Mutating an antibody Fv against a Bacteroidota response regulator domain

The starting design was an antibody Fv modelled against a response regulatory domain-containing protein from Bacteroidota. All structures and binding effects described here were predicted by computer, not measured.

Target: MNMSSELKLENFNWSNKKILIAEDEDSNFRFLEMVLMRTSVKIFWAHDGIEAIKLAKLHNPDLILMDIKMPNMDGLEATREIKKFLPDVHIIAQTAFATENDEKLSFEAGCSDYLSKPIRAKKIIEVVSKYFE

Starting design: VH: QVQLQESGPGLVKPSETLSLTCTVSGYSISNGDSWNWIRQPFGKGLEWMGYIILEGLTNFNPSLKNRVTISRDTSKNQFSLKLSSVTAADTAVYYCARIKKRGKMEYWGQGTTVTVSS VL: DIQMTQSPSSLSASVGDRVTITCRASQDIYNYLNWYQQKPGKAPKLLIYYTSKLQSGVPSRFSGSGSGTDYTFTISSLQPEDIATYFCQQYDNGPNTFGGGTKLEIK

Numbering ran sequentially along each chain, and antibody residues are marked VH or VL. CDR-H3 faced acidic target residues: VH K100 paired with target E25, VH K101 with target D24, and VH R102 with target D48 and E51. In CDR-H2, VH Y51, I53 and L57 covered the target helix bearing R30, F31 and M34. The light chain lay along the target strand around W45. Each variant was built on the baseline, the best design up to that point.

The first variant was VH G32N, at a CDR-H1 glycine with no steady target contact. According to the prediction, it made the Fv better at holding the target. The asparagine hydrogen-bonded to target S27 and N28, although VH D33 lost its backbone bond to target S27. An amide can both donate and accept hydrogen bonds, which probably suited these polar neighbours. This variant became the baseline.

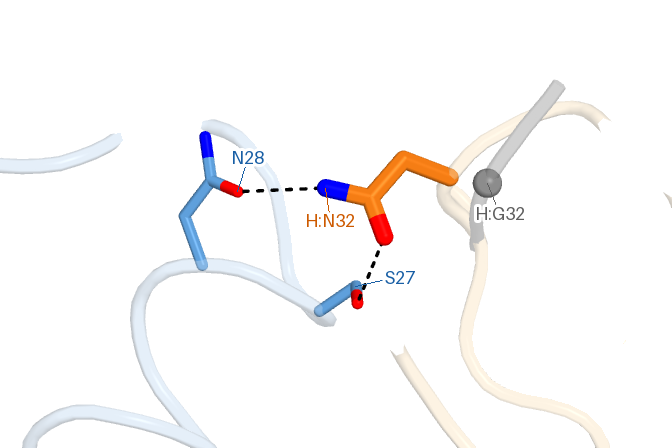
VH G32N beside target S27 and N28, with the old side chain in gray, the new one in orange and target residues in blue. Throughout, dashed lines are the polar contacts of just the one model drawn; a bond that most other predictions lack is treated as absent in the text.

VH L54I+I99V+K101R altered a leucine against target F31, an isoleucine against target D26 and a lysine salt-bridged to target D24 and E25. Predicted binding was severely impaired, and the baseline stayed. The Fv could not be placed reliably on the target, so no contacts were available to explain why such conservative changes cost so much.

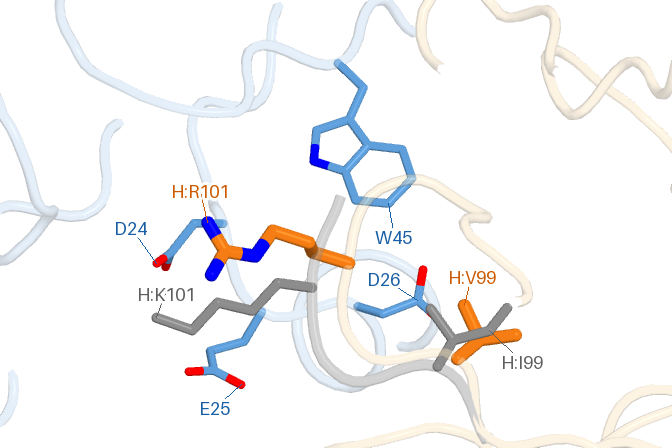
VH K101R and I99V with target D24, E25, D26 and W45, the variant laid onto the baseline pose.

Next came VH K101A with VL Y30R+N93Q. The lysine had paired with target D24 and E25, the tyrosine had lain against target K42, F44 and H59, and the asparagine had touched target M37. Introduced into the baseline, the set produced a large loss in predicted binding and was dropped. Again no trustworthy pose emerged. Removing a positive charge from an acidic loop was a plausible cause, but it was not tested alone.

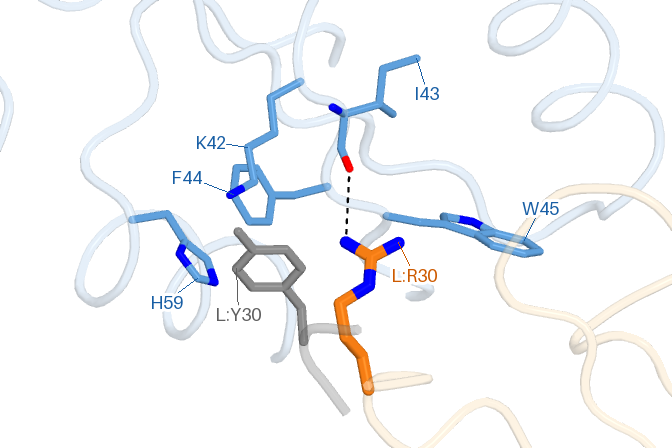
VL Y30R with target K42, I43, F44, W45 and H59.

VH N59P replaced a CDR-H2 asparagine that only grazed target M34. Its predicted affinity came out behind the baseline, and it was not kept. The proline made no steady contact, and VH I53 and L54 lost their packing against target R30 and F31, respectively, though VH E55 reached the latter. Proline restricts the backbone and may have displaced these neighbours.

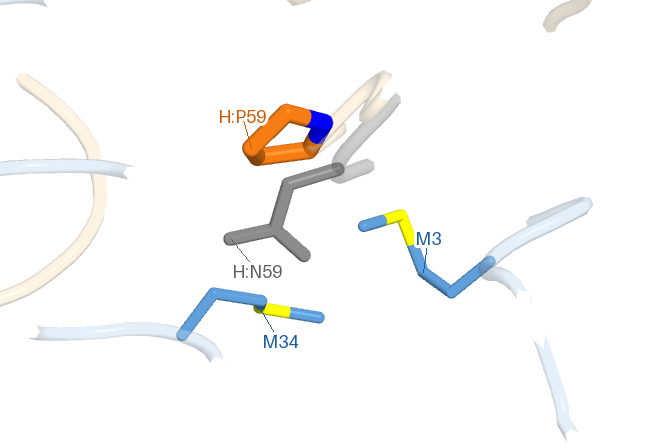
VH N59P with target M3 and M34.

VH S34L was combined with VL Y30R+Y32V. The serine had hydrogen-bonded to target D26, VL Y30 had rested on target K42, F44 and H59, and VL Y32 had covered target F44 and W45 while bonding to the latter's backbone. Following these mutations, the Fv was predicted to bind far more weakly, and the baseline held. The pose shifted. The leucine met target D26, S27 and R30, the arginine bonded to the target W45 backbone and paired with target E51, and the valine touched target H47. These contacts apparently could not replace two aromatic rings and the serine's hydrogen bond.

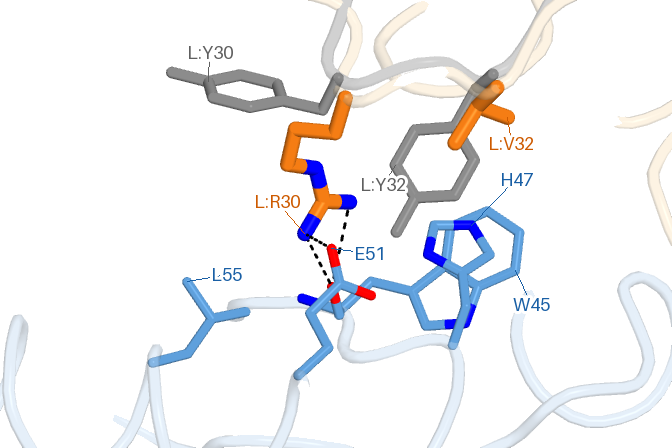
VL Y30R and Y32V with target W45, H47, E51 and L55, the old binder laid onto the new pose.

VH S34N+N59L with VL N93I changed the serine bonded to target D26, the asparagine near target M34 and the asparagine on target M37. In the prediction, this made the Fv better at holding the target, and all three mutations entered the baseline. VL I93 settled against target F29 and I43, whereas both new VH residues made only glancing contact. VL Y32 also gained a hydrogen bond to target E51. Matching a nonpolar side chain to a nonpolar patch was the likeliest benefit, though the mutations were not separated.

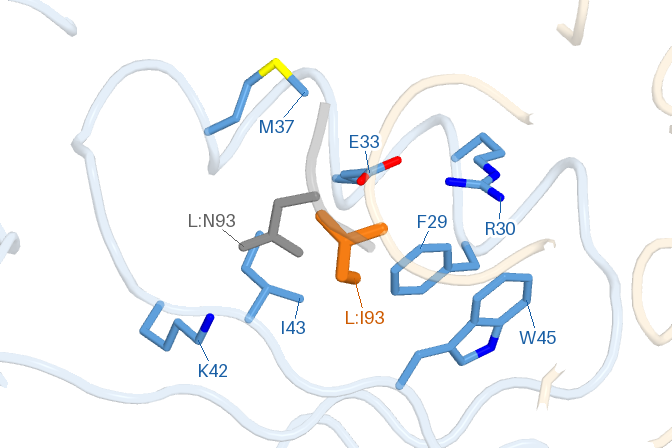
VL N93I with target F29, R30, E33, M37, K42, I43 and W45.

VH K100R was then tried with VL D92Q+G94N. The lysine had paired with target E25 and made a backbone bond to target D26. Both VL residues had bonded through their backbones to target R30, and the glycine also to target E33. Computed binding was impaired, so the baseline stood. The arginine kept the backbone bond but not the salt bridge, and both new VL residues lost their hydrogen bonds. CDR-L3 may have needed the small, flexible glycine to approach the helix closely.

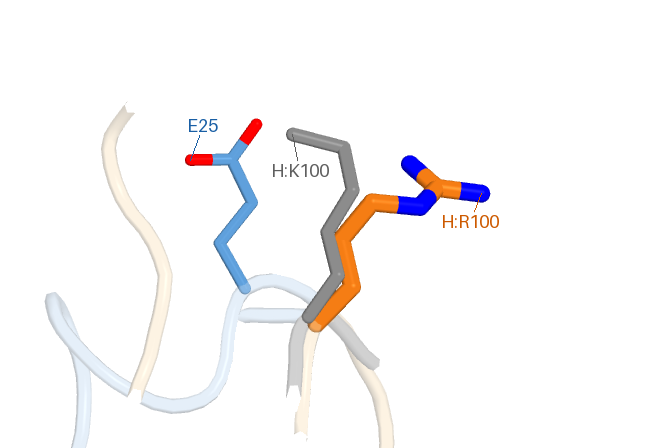
VH K100R with target E25.

VH I99A with VL D92Q+I93P changed the isoleucine on target D26, the aspartate bonded to target R30 and the isoleucine on target F29 and I43. Together they produced essentially no net change in predicted binding, and were not carried forward. The alanine still touched target D26. The proline gave up the nonpolar patch, but VL Q92 now lay against target F29 and W45 and bonded to the target I43 backbone, which may have compensated.

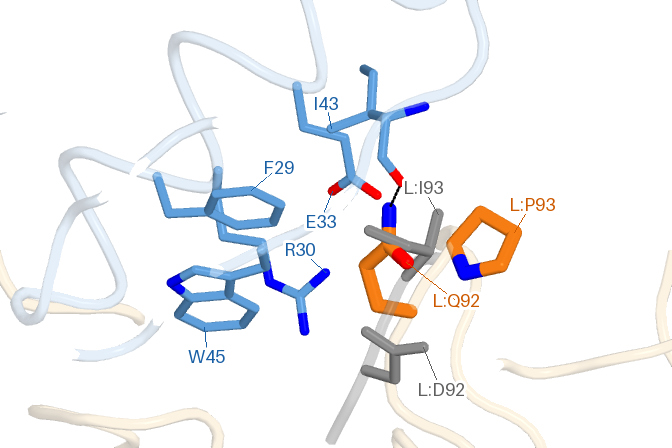
VL I93P and D92Q with target F29, R30, E33, I43 and W45.

VH I99K replaced the isoleucine against target D26 on its own. Its predicted affinity came out far behind, and it was discarded. No dependable pose was found. A lysine beside an aspartate looks attractive, but this position may have been too enclosed for a long, charged side chain, and target R30 was also nearby.

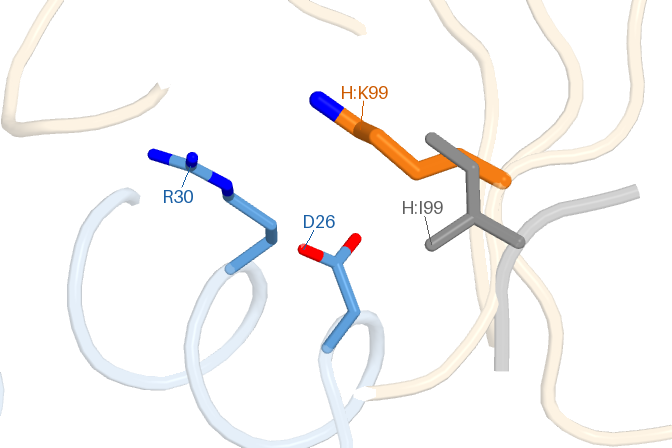
VH I99K with target D26 and R30.

VH L54I was tested alone, at the leucine against target F31. Following this mutation, the Fv was expected to bind about as strongly as before, and the baseline was retained. The isoleucine met the same ring, suggesting that either nonpolar shape served. It was therefore unlikely to have been the sole cause of the earlier loss with VH L54I+I99V+K101R.

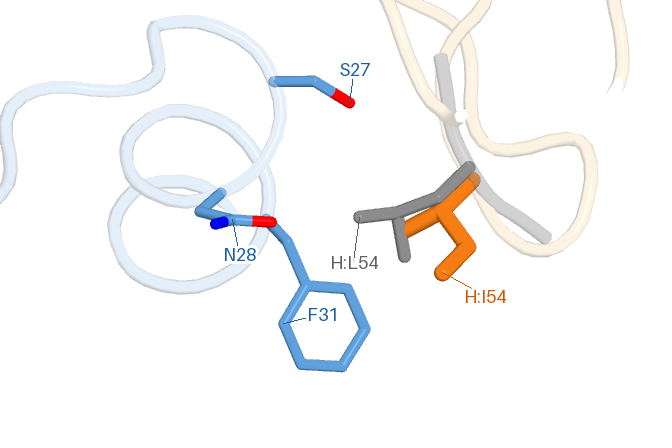
VH L54I with target S27, N28 and F31.

VH K100R+K101R with VL N31G replaced the lysines that paired with target D24 and E25, plus an asparagine without steady contact. According to the prediction, the Fv became better at holding the target, and this was the new baseline. Both arginines kept the salt bridges, VH R101 added packing against target E25, and VH D33 no longer sat close to that like charge. The glycine made no steady contact. Arginine's broad charged group may have suited the clustered carboxylates, but each arginine had also appeared in a weaker variant, so neither could be credited alone.

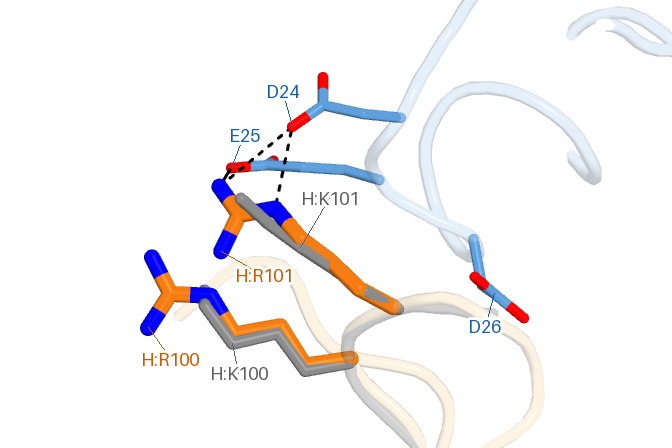
VH K101R and K100R with target D24, E25 and D26.

VH N32G+L54Y with VL I93N changed the asparagine bonded to target S27 and N28, the leucine on target F31 and the isoleucine on target F29 and I43. Modelled binding was heavily impaired, and the set was rejected. The tyrosine stayed on target F31 and bonded to target N28, but the glycine had no steady contact and VL N93 only skimmed target R30 and E33. The two reversions removed contacts gained earlier and probably accounted for much of the drop.

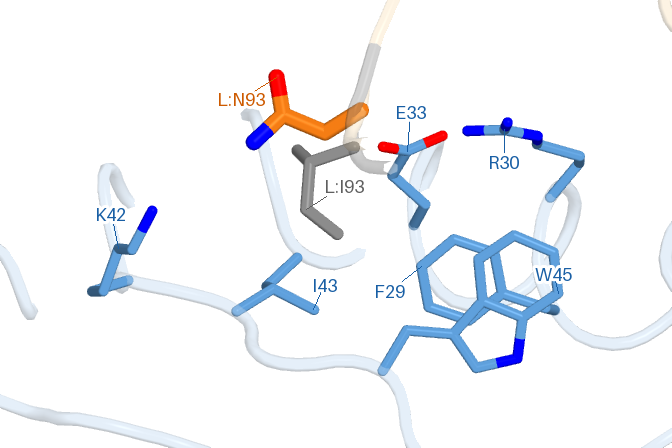
VL I93N with target F29, R30, E33, K42, I43 and W45.

VH N32S+R102N was paired with VL D92I. The asparagine had bonded to target S27 and N28, the arginine had lain on target H47 and paired with target D48 and E51, and the aspartate's backbone had bonded to target R30. The combination produced a large loss in predicted binding, leaving the baseline in place. The pose moved, and all three replacements made only faint contact. The shorter, neutral VH side chains presumably lacked the reach and, at VH 102, the charge for their former partners.

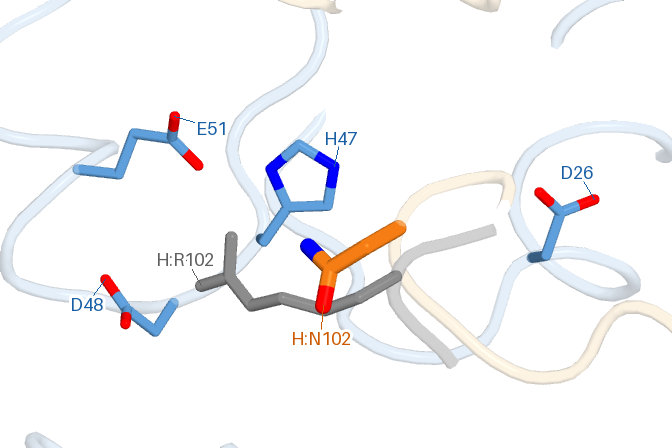
VH R102N with target D26, H47, D48 and E51.

VH Y51R replaced the tyrosine against target R30 and M34. Its computed affinity came out far behind the baseline, so the tyrosine stayed. The complex could not be modelled with confidence. Putting a positive charge beside target R30 while removing a ring from target M34 was a likely reason.

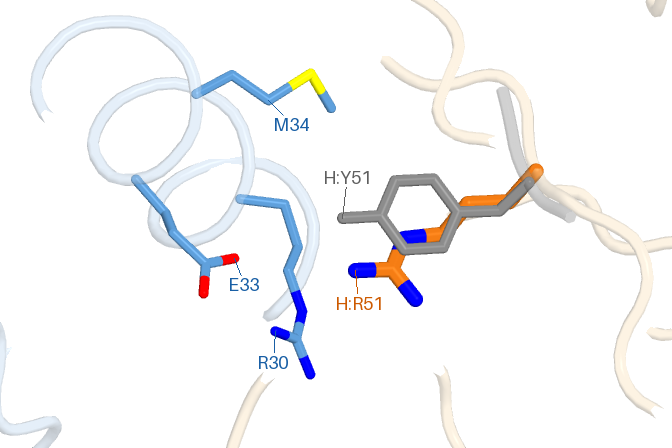
VH Y51R with target R30, E33 and M34, the variant laid onto the baseline pose.

VH Y51W+R100N with VL Y32N changed that same tyrosine, the arginine engaging target E25 and D26, and the tyrosine spanning target W45, H47 and E51. Following these mutations, the Fv was predicted to bind much more weakly, and they were not adopted. The tryptophan preserved contact with target R30 and M34. VH N100 lost steady contact, however, and VL N32 touched target W45 and bonded to target H47 but lost the bonds to the target W45 backbone and E51. The two asparagines seemed the likelier cause.

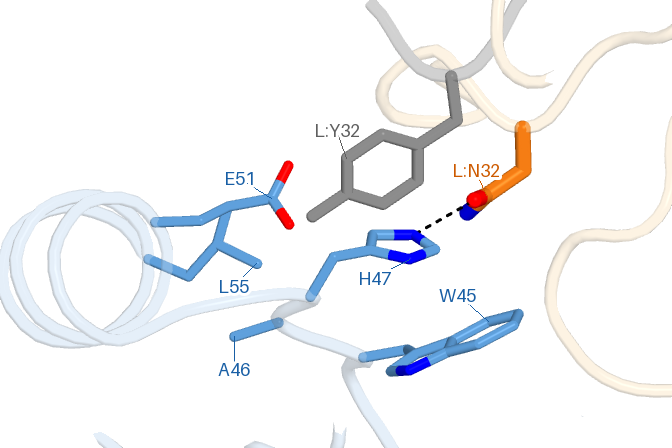
VL Y32N with target W45, A46, H47, E51 and L55.

The best design overall carried VH G32N+S34N+N59L+K100R+K101R and VL N31G+N93I. It was predicted to bind far better than the start, with a confidently modelled interface.

Final design: VH: QVQLQESGPGLVKPSETLSLTCTVSGYSISNNDNWNWIRQPFGKGLEWMGYIILEGLTLFNPSLKNRVTISRDTSKNQFSLKLSSVTAADTAVYYCARIRRRGKMEYWGQGTTVTVSS VL: DIQMTQSPSSLSASVGDRVTITCRASQDIYGYLNWYQQKPGKAPKLLIYYTSKLQSGVPSRFSGSGSGTDYTFTISSLQPEDIATYFCQQYDIGPNTFGGGTKLEIK

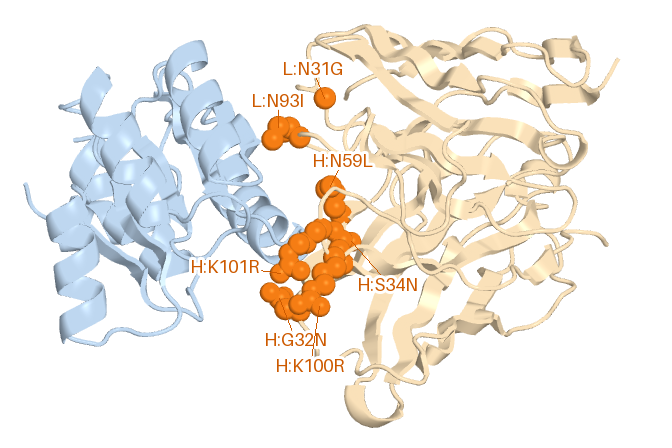
The final complex, with the target in pale blue, the binder in pale orange and side chains that differ from the start as orange spheres.

For this target, the predictions favored long, positive side chains at VH 100 to 102, facing target D24, E25, D48 and E51, and an asparagine at VH 32 for target S27 and N28, the only gain traced to a single mutation. They favored an aromatic ring at VH 51 and nonpolar residues at VH 53, 54 and 57 over the target R30, F31 and M34 surface. In the light chain they favored tyrosines at VL 30 and 32 near target H59 and W45, nonpolar cover for target F29 and I43, supplied by VL I93, and a glycine at VL 94 with its backbone against the helix. They argued against arginine at VH 51, lysine at VH 99 and proline at VH 59. Removing the CDR-H3 charges or the CDR-L1 rings also looked unfavorable, although that evidence came only from combined mutations.